A tyrosine on a strand of a cupin domain protein from Eubacteriales sits at the heart of this binding site, among neighbouring strands and loops rich in aspartate. The binder is a helical miniprotein of 63 residues.

Target sequence: MYYVATLENSPWVKTPPPNERILRCLISPELDPTNHDIACGMTELQPGCTSDFRAHDEGEMFICIAGKGHVRVGDDMVEMHPISVVYVPKNTLHQIYSDMDDTFTLLWVLTPPFGGDRMVLEMAKQKDQ

Starting binder: MEEKLFQEAVKLFKKEGFSEKEVEEFFKAYGITPRFFLKFVGDDPEKLDFFVRYARKFKKEKQ

This is the structural model for those sequences.
């Protein structure tokens, strides 16, 4: 048994300014109950926007698939372009920055699941109401 | 020391028309420390411009 995520079957939400982005949940135990191991989502971060500077108990891999930007890891800035991949260990402060001129599109992979994937799914439920 | 590093960062922003208070507010809003900022920018004018453009956006949005 396996699960296929597409843009068409994946819940999403668009956040308002100032840090406008589209957040999608592609892979989650909440979408596929046979999965207990991993979550994957996608962020389309608008030009000149950032995430919060935060840490969490999940390891997180970022994969740039379009545009350009940076992943801040602690006191370092990792330049990202298609295809760049960075792994951020659990409990490590990180933040994403888009470039001022392009949408920065990242896949993000979390292990274990039930952090960012759950957040996106909850926000998507509110959008549908 | 963080205060010395902060004043070093402020000198770079003052050339671009920012007050010390504006730099402090920008750094706080984005979680930027002076150490991180100076490490990233070094002597690279393009990296400085990257953050100056973010600071300009932040200042404009606060008005």
């Amino acid at each position: 048994m396996y699960y296929v995520a597409t843009l068409e079957n994946s819940p999403w939400v668009k956040t308002p300014p100032p840090n406008e982005r589209i957040l999608r949940c592609l892979i989650s135990p909440e979408l596929d109950p046979t999965n207990h191991d991993i979550a994957c989502g996608m962020t389309e971060l608008q030009p000149g926007c950032t995430s919060d500077f935060r840490a969490h108990d999940e390891g997180e891999m970022f994969i740039c698939i379009a545009g350009k930007g940076h992943v801040r890891v602690g006191d370092d800035m990792v330049e990202m372009h298609p295809i760049s991949v960075v792994y951020v260990p659990k409990n490590t402060l990180h933040q994403i920055y888009s470039d001022m001129d392009d949408t920065f599109t990242l896949l993000w992979v979390l292990t274990p699941p039930f952090g960012g994937d759950r957040m996106v799914l909850e926000m998507a439920k509110q959008k549908d109401q | 020391m963080e205060e010395k590093l902060f004043q070093e960062a402020v000198k770079l922003f003052k050339k671009e028309g920012f007050s010390e208070k504006e730099v402090e507010e920008f750094f706080k809003a984005y979680g930027i420390t002076p150490r991180f900022f100076l490490k990233f920018v070094g002597d690279d004018p393009e990296k400085l411009d990257f953050f100056v453009r973010y600071a300009r956006k932040f200042k404009k949005e606060k008005q």

All structures and effects on binding here come from calculation, with no experiment behind them.

That tyrosine is the target's Y97, and the binder's F50, F51 and Y54 on helix 4 start out against it. On helix 3, the binder's F36 and F40 cover the target's M77. Mutations always refer to the binder, and each variant is compared with the parent, the best design so far.

## Variant 1: position 36

What does F36M do to binding?

Result: Nothing notable; predicted binding holds steady, and the parent stays. Like the phenylalanine, methionine reaches from helix 3 to the target's R72, D75 and M77. A flexible nonpolar chain seems able to replace the ring here.

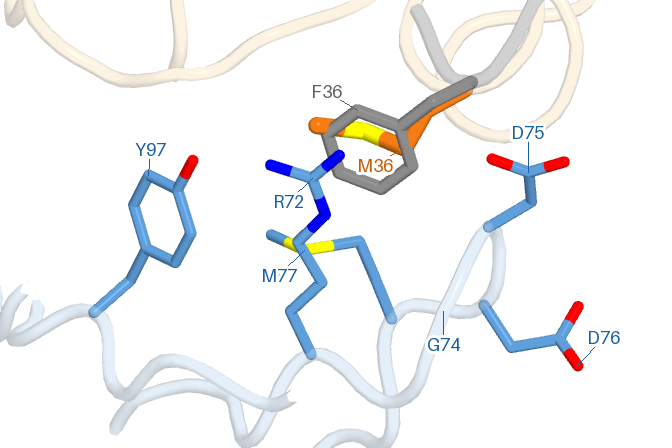
F36M beside the target's R72, D75 and M77, with the old side chain gray, the new one orange and target residues blue. Only one of the repeated predictions is pictured each time, with dashes for its possible hydrogen bonds; only those that persist from model to model count as bonds in the text.

## Variant 2: helices 3 and 4

Assume F36W+Y54E+K57E+E61M were introduced. Is binding predicted to drop?

Result: Yes, steeply, and the variant is discarded. It has no reliable docked structure. In the parent, Y54 and K57 both hydrogen-bond to the target's backbone and touch its M100. Glutamates may suit this partly nonpolar surface poorly, and tryptophan may crowd position 36, but the effects cannot be separated.

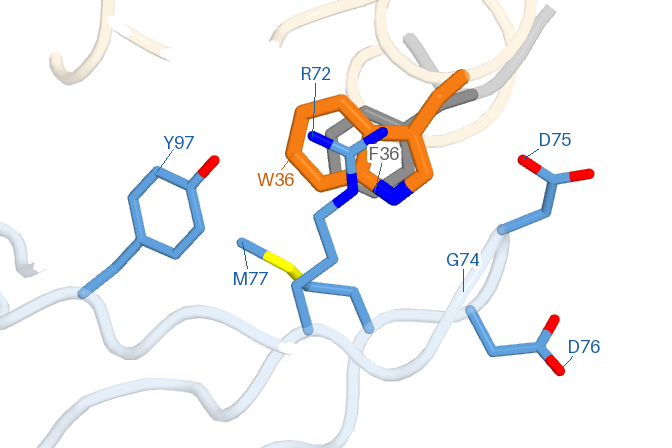
F36W near the target's R72, D75 and M77.

## Variant 3: the loop after helix 2

If we swap in G31L+I32Y, does the modelled binder hold on any differently?

Result: Yes, it is predicted to lose much of its hold, so the parent stays. The backbone of the binder's G31 hydrogen-bonds to the target's R72, while I32 only grazes the target's R72 and Y97. Larger side chains might overfill this space, though the variant's placement is too uncertain to tell.

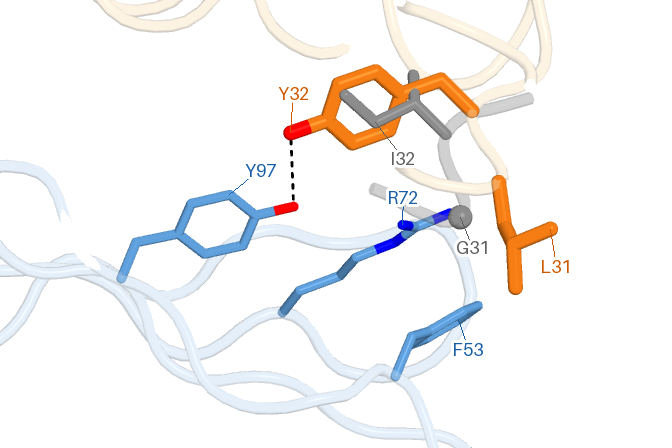
G31L and I32Y near the target's F53, R72 and Y97.

## Variant 4: positions 36 and 50

What does F36M+F50Y do to binding?

Result: Predicted binding stays about level, and neither mutation is kept. The binder's F50 lies against the target's H70, M77 and Y97. Tyrosine hydrogen-bonds to the target's H70 and S98 backbone and touches D99, but leaves M77 and Y97. The new polar contacts may simply offset the lost packing.

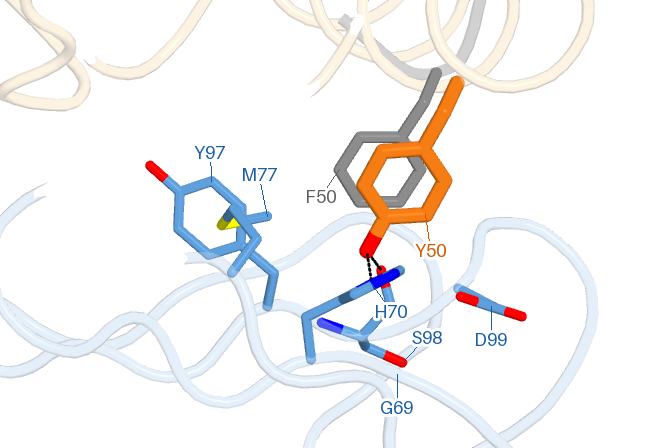
F50Y among the target's H70, Y97, S98 and D99.

## Variant 5: positions 30 and 54

Assume Y30K+Y54L were introduced. Is binding predicted to drop?

Result: No, it is predicted to rise, and this becomes the parent. On helix 2, lysine replaces ring packing on the target's T50 with hydrogen bonds to T50 and the P18 backbone, keeping the backbone bond to Q95. Leucine at 54 gives up the tyrosine's hydrogen bonds but still rests on the target's G48 and Y97. The binder's F50 also shifts from the target's H70 and M77 toward M100. Either mutation, or both, could supply the gain.

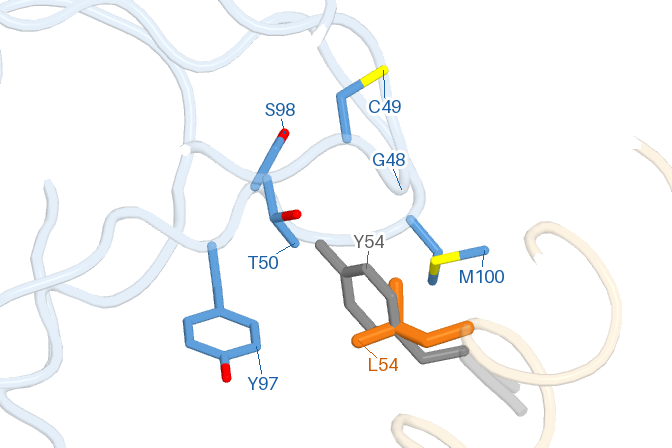
Y54L beside the target's G48, T50 and Y97.

## Variant 6: position 50

If we swap in F50Y, does the modelled binder hold on any differently?

Result: Yes, it is predicted to hold better, and F50Y is carried forward. The ring stays on the target's Y97 and M100 while gaining a hydrogen bond to the S98 backbone. The binder's R53 also forms a salt bridge with the target's D101. Unlike in variant 4, the hydroxyl comes without sacrificing contact with the target's Y97, which may explain the difference.

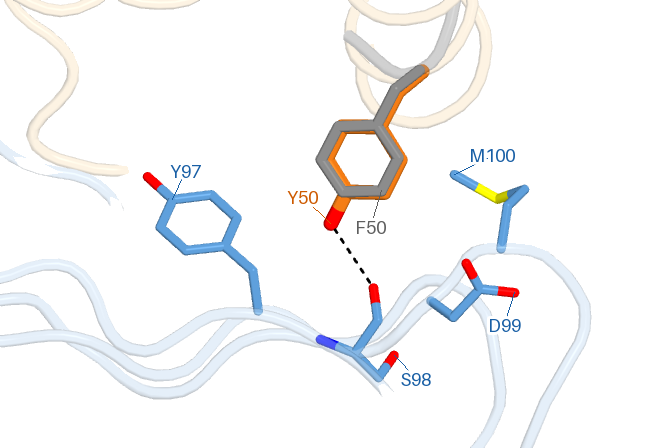
F50Y beside the target's Y97, S98 and M100.

## Variant 7: positions 36 and 51

What does F36V+F51V do to binding?

Result: It greatly weakens predicted binding and is dropped. Both parent rings touch the target's Y97, and F36 also covers the target's R72, D75 and M77. No dependable complex emerges, but short, branched valines would plausibly leave gaps.

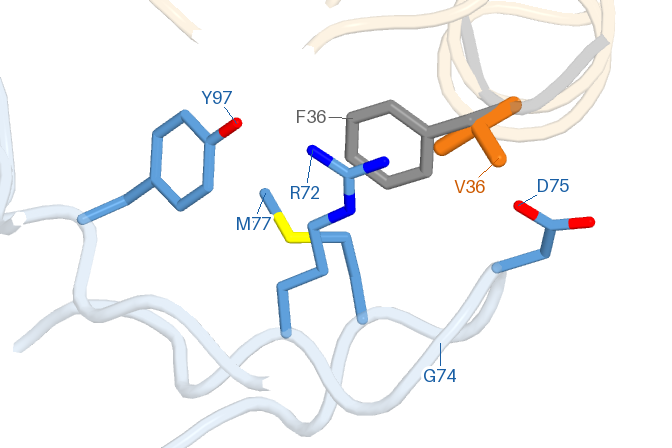
F36V, laid onto the parent's pose, near the target's R72, M77 and Y97.

## Variant 8: positions 35, 50, 51 and 61

Assume R35Q+Y50M+F51H+E61K were introduced. Is binding predicted to drop?

Result: Yes, sharply, leaving the parent in place and the variant's pose unresolved. Methionine lacks the hydroxyl that reaches the target's S98, and histidine is more polar than the phenylalanine against the target's Y97. E61K removes a negative charge near the target's E20, but any benefit is hidden in this combination.

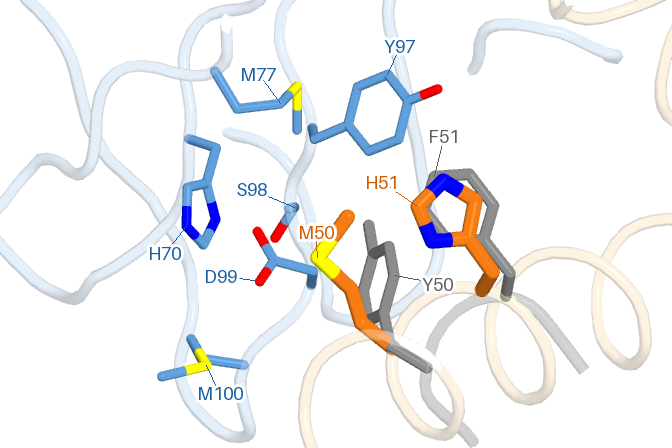
Y50M and F51H near the target's Y97, S98 and M100.

## Variant 9: position 36

If we swap in F36Y, does the modelled binder hold on any differently?

Result: Yes, its predicted hold is far weaker, and the mutation is rejected. Tyrosine gains a hydrogen bond to the target's H70 and keeps R72 and D75, but loses M77 and Y97. Accommodating the hydroxyl probably draws the ring off these hydrophobic partners, so a new hydrogen bond need not be a net gain.

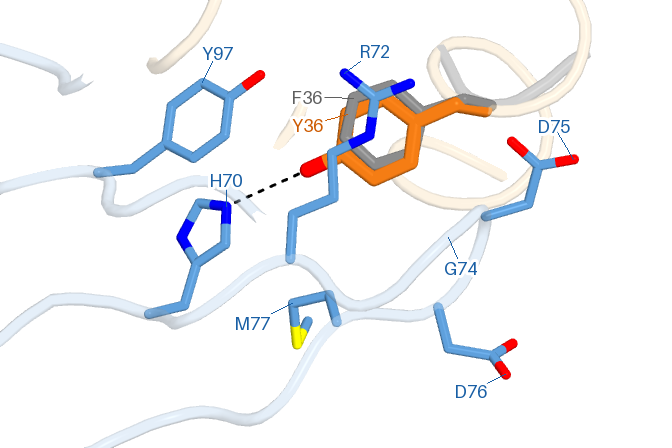
F36Y among the target's H70, R72, D75 and M77.

## Variant 10: positions 36 and 51

What does F36M+F51Y do to binding?

Result: Predicted binding falls heavily, with no trustworthy pose, and the parent stays. F36M was harmless in the starting design, so suspicion falls on F51Y, whose hydroxyl may not fit near the target's Y97. Neither mutation is tested alone on this parent, however.

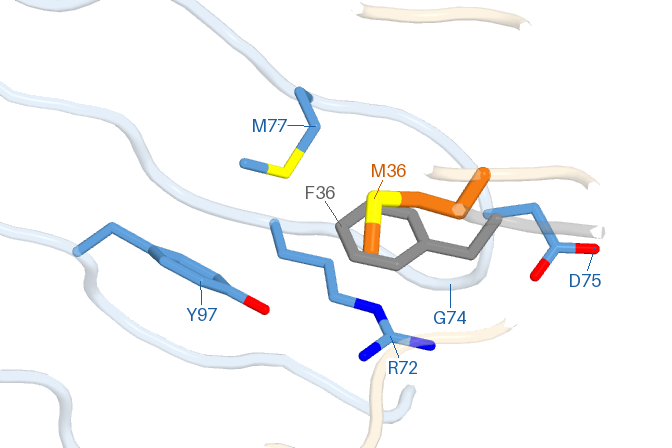
F36M near the target's R72, M77 and Y97.

## Variant 11: position 30

Assume K30L were introduced. Is binding predicted to drop?

Result: Yes, it is predicted to drop, so lysine stays. Leucine keeps the backbone bond to the target's Q95, but its side chain cannot hydrogen-bond to the target's T50 or P18. The binder's L54 also loses the target's T50. Lysine's polar, charged tip appears useful.

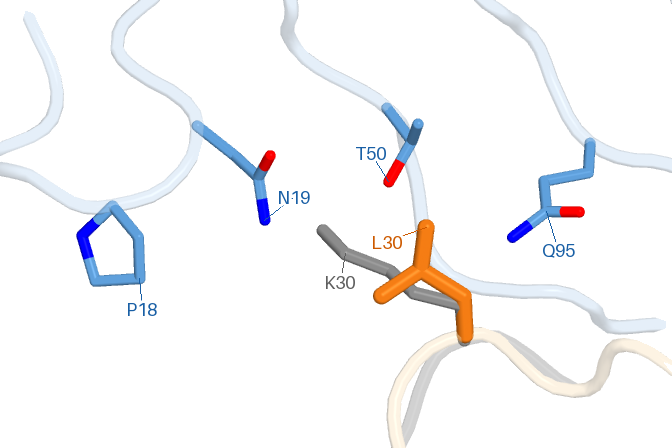
K30L near the target's P18, T50 and Q95.

## Variant 12: positions 35, 50, 51 and 57

If we swap in R35E+Y50D+F51R+K57E, does the modelled binder hold on any differently?

Result: Yes, predicted binding collapses, and the variant is set aside without a credible pose. Charges replace two rings that lie on the target's Y97. Glutamates also replace R35, near the target's D75, and K57, which pairs with the target's E20. Lost packing and repulsion could both contribute.

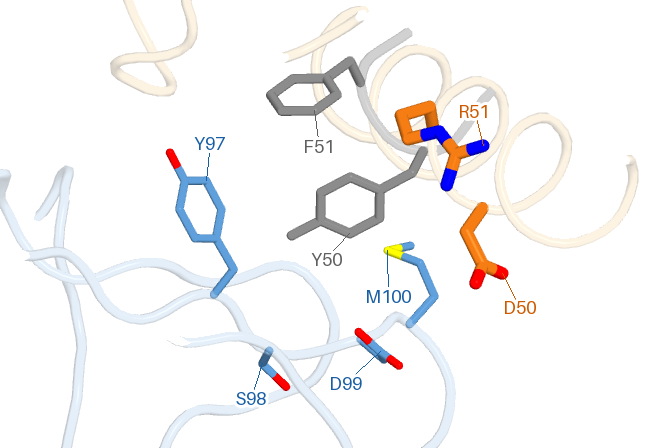
Y50D and F51R near the target's Y97, D99 and M100.

## Variant 13: position 62

What does K62L do to binding?

Result: Very little; predicted binding is about the same, and the parent stays. At this end of helix 4, neither lysine nor leucine makes lasting contact with the target.

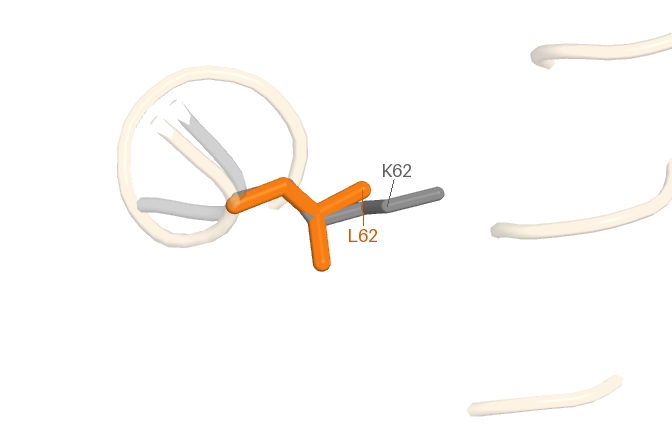
K62L, with no target residue close enough to be drawn.

## Variant 14: positions 31, 36, 55 and 62

Assume G31A+F36M+A55L+K62L were introduced. Is binding predicted to drop?

Result: No, it is predicted to rise, and the whole set enters the parent. Alanine keeps the backbone bond to the target's R72 and adds a methyl group against the target's F53. Methionine retains the target's R72, D75 and M77, though not Y97. The binder's T33 and R35 now engage the target's D75, and its Y50 touches the target's D99.

Neither leucine stays in touch with the target, although L55 might affect the binder's own packing. Since F36M and K62L were each neutral earlier, G31A is an appealing explanation, but no variant isolates it.

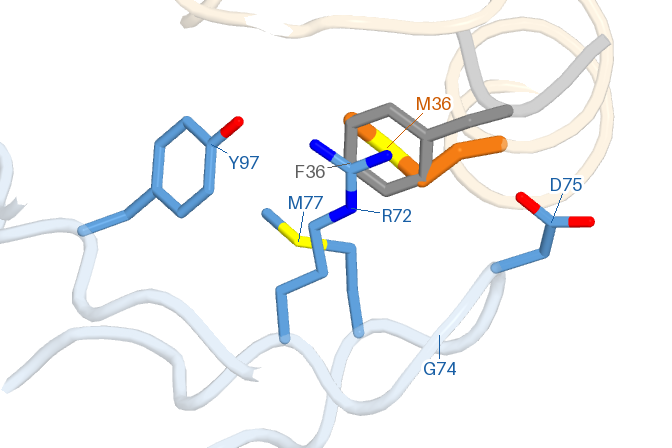
F36M beside the target's R72, D75 and M77.

## Variant 15: position 30

If we swap in K30E, does the modelled binder hold on any differently?

Result: Yes, it is predicted to hold less well, so the parent stays. Glutamate keeps the hydrogen bonds to the target's T50 and Q95, leaving the contacts at this position unable to explain the loss. As with K30L, positive charge is removed and the binder's L54 leaves the target's T50; either may matter.

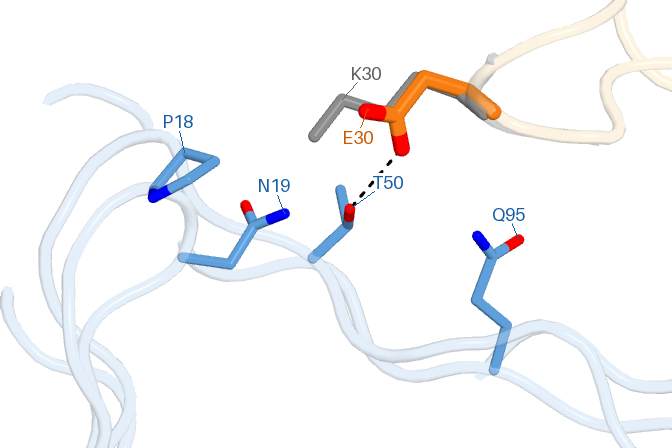
K30E near the target's P18, T50 and Q95.

## Variant 16: positions 30, 31, 35 and 53

What does K30W+A31G+R35M+R53L do to binding?

Result: It weakens predicted binding severely and is not kept. The structure is uncertain, but the mutations remove the lysine that bonds to the target's T50, the methyl on the target's F53, and arginines beside the target's D75 and D101. Losing so much positive charge is plausibly costly on this acidic surface.

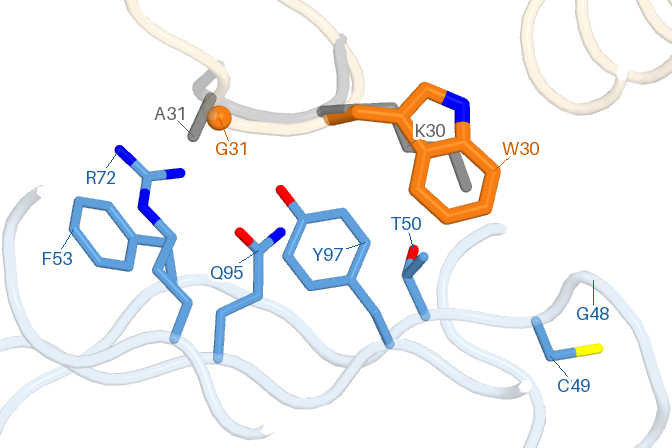
K30W and A31G, laid onto the parent's pose, near the target's T50, F53, R72 and Q95.

## Variant 17: position 50

Assume Y50I were introduced. Is binding predicted to drop?

Result: Yes, by a large margin, and tyrosine stays. Isoleucine merely brushes the target's H70 and D99, losing the packing on Y97 and M100 and the bond to S98. The binder's L54 also slips off the target's T50 and M100. Hydrophobicity alone seems insufficient without the ring's shape and reach.

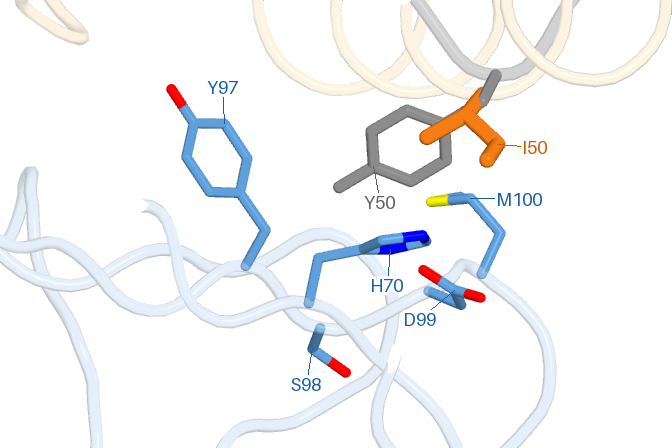
Y50I near the target's H70, Y97, D99 and M100.

## Variant 18: position 50

If we swap in Y50H, does the modelled binder hold on any differently?

Result: Yes, it is predicted to hold much more weakly, and the parent stands. Histidine keeps only the contact with the target's D99. Although aromatic and capable of hydrogen bonding, it is probably too short and polar to cover the target's Y97 and M100 and reach S98.

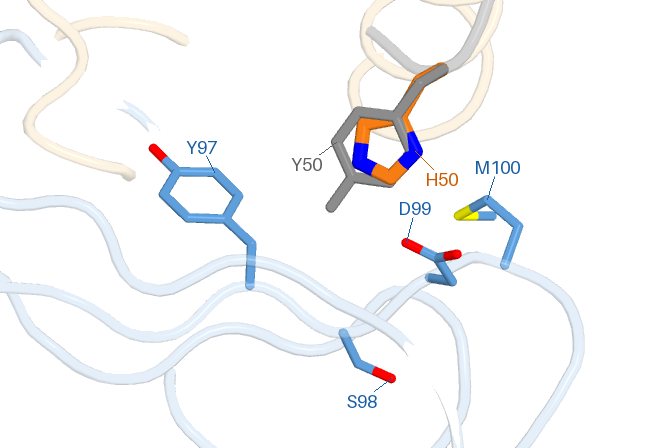
Y50H near the target's Y97, S98, D99 and M100.

## What this target wants

The best design is variant 14, carrying Y30K+G31A+F36M+F50Y+Y54L+A55L+K62L. Its modelled interface is confident, and it is predicted to bind far better than the starting binder.

Final binder: MEEKLFQEAVKLFKKEGFSEKEVEEFFKAKAITPRMFLKFVGDDPEKLDYFVRLLRKFKKELQ

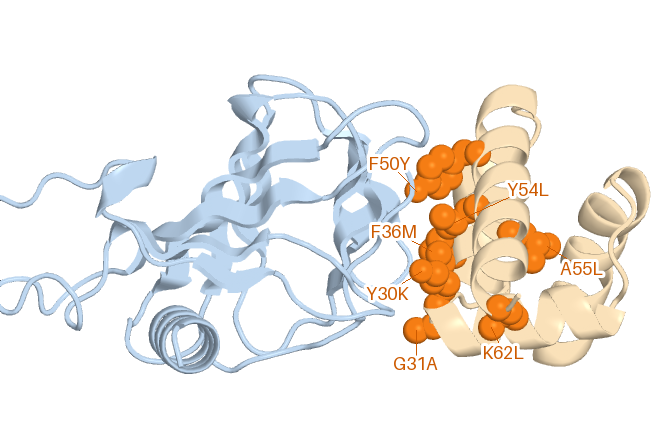
The final complex, with the target pale blue, the binder pale orange and side chains that differ from the start as orange spheres.

The predictions favor a hydrophobic cover over the target's Y97 and M100, supplied by binder positions 50, 51 and 54. At 50 they favor a tyrosine that both packs and bonds to the target's S98 backbone. Leucine serves at 54, and phenylalanine is the safest choice at 51, though that position was only changed alongside others. Binder position 36 takes methionine or phenylalanine against the target's M77, beside F40.

Around this core, the predictions favor lysine at binder position 30, by the target's T50, and a small residue at 31, with alanine reaching the target's F53. The best design also keeps R35, K39 and R53 facing the target's D75, D76 and D101, respectively, although none was tested alone.

The models argue against tyrosine at binder position 36, isoleucine or histidine at 50, and leucine or glutamate at 30. With less certainty, they also discourage bulky residues at both 31 and 32, charges in the hydrophobic core, and acids facing the target's acidic loops.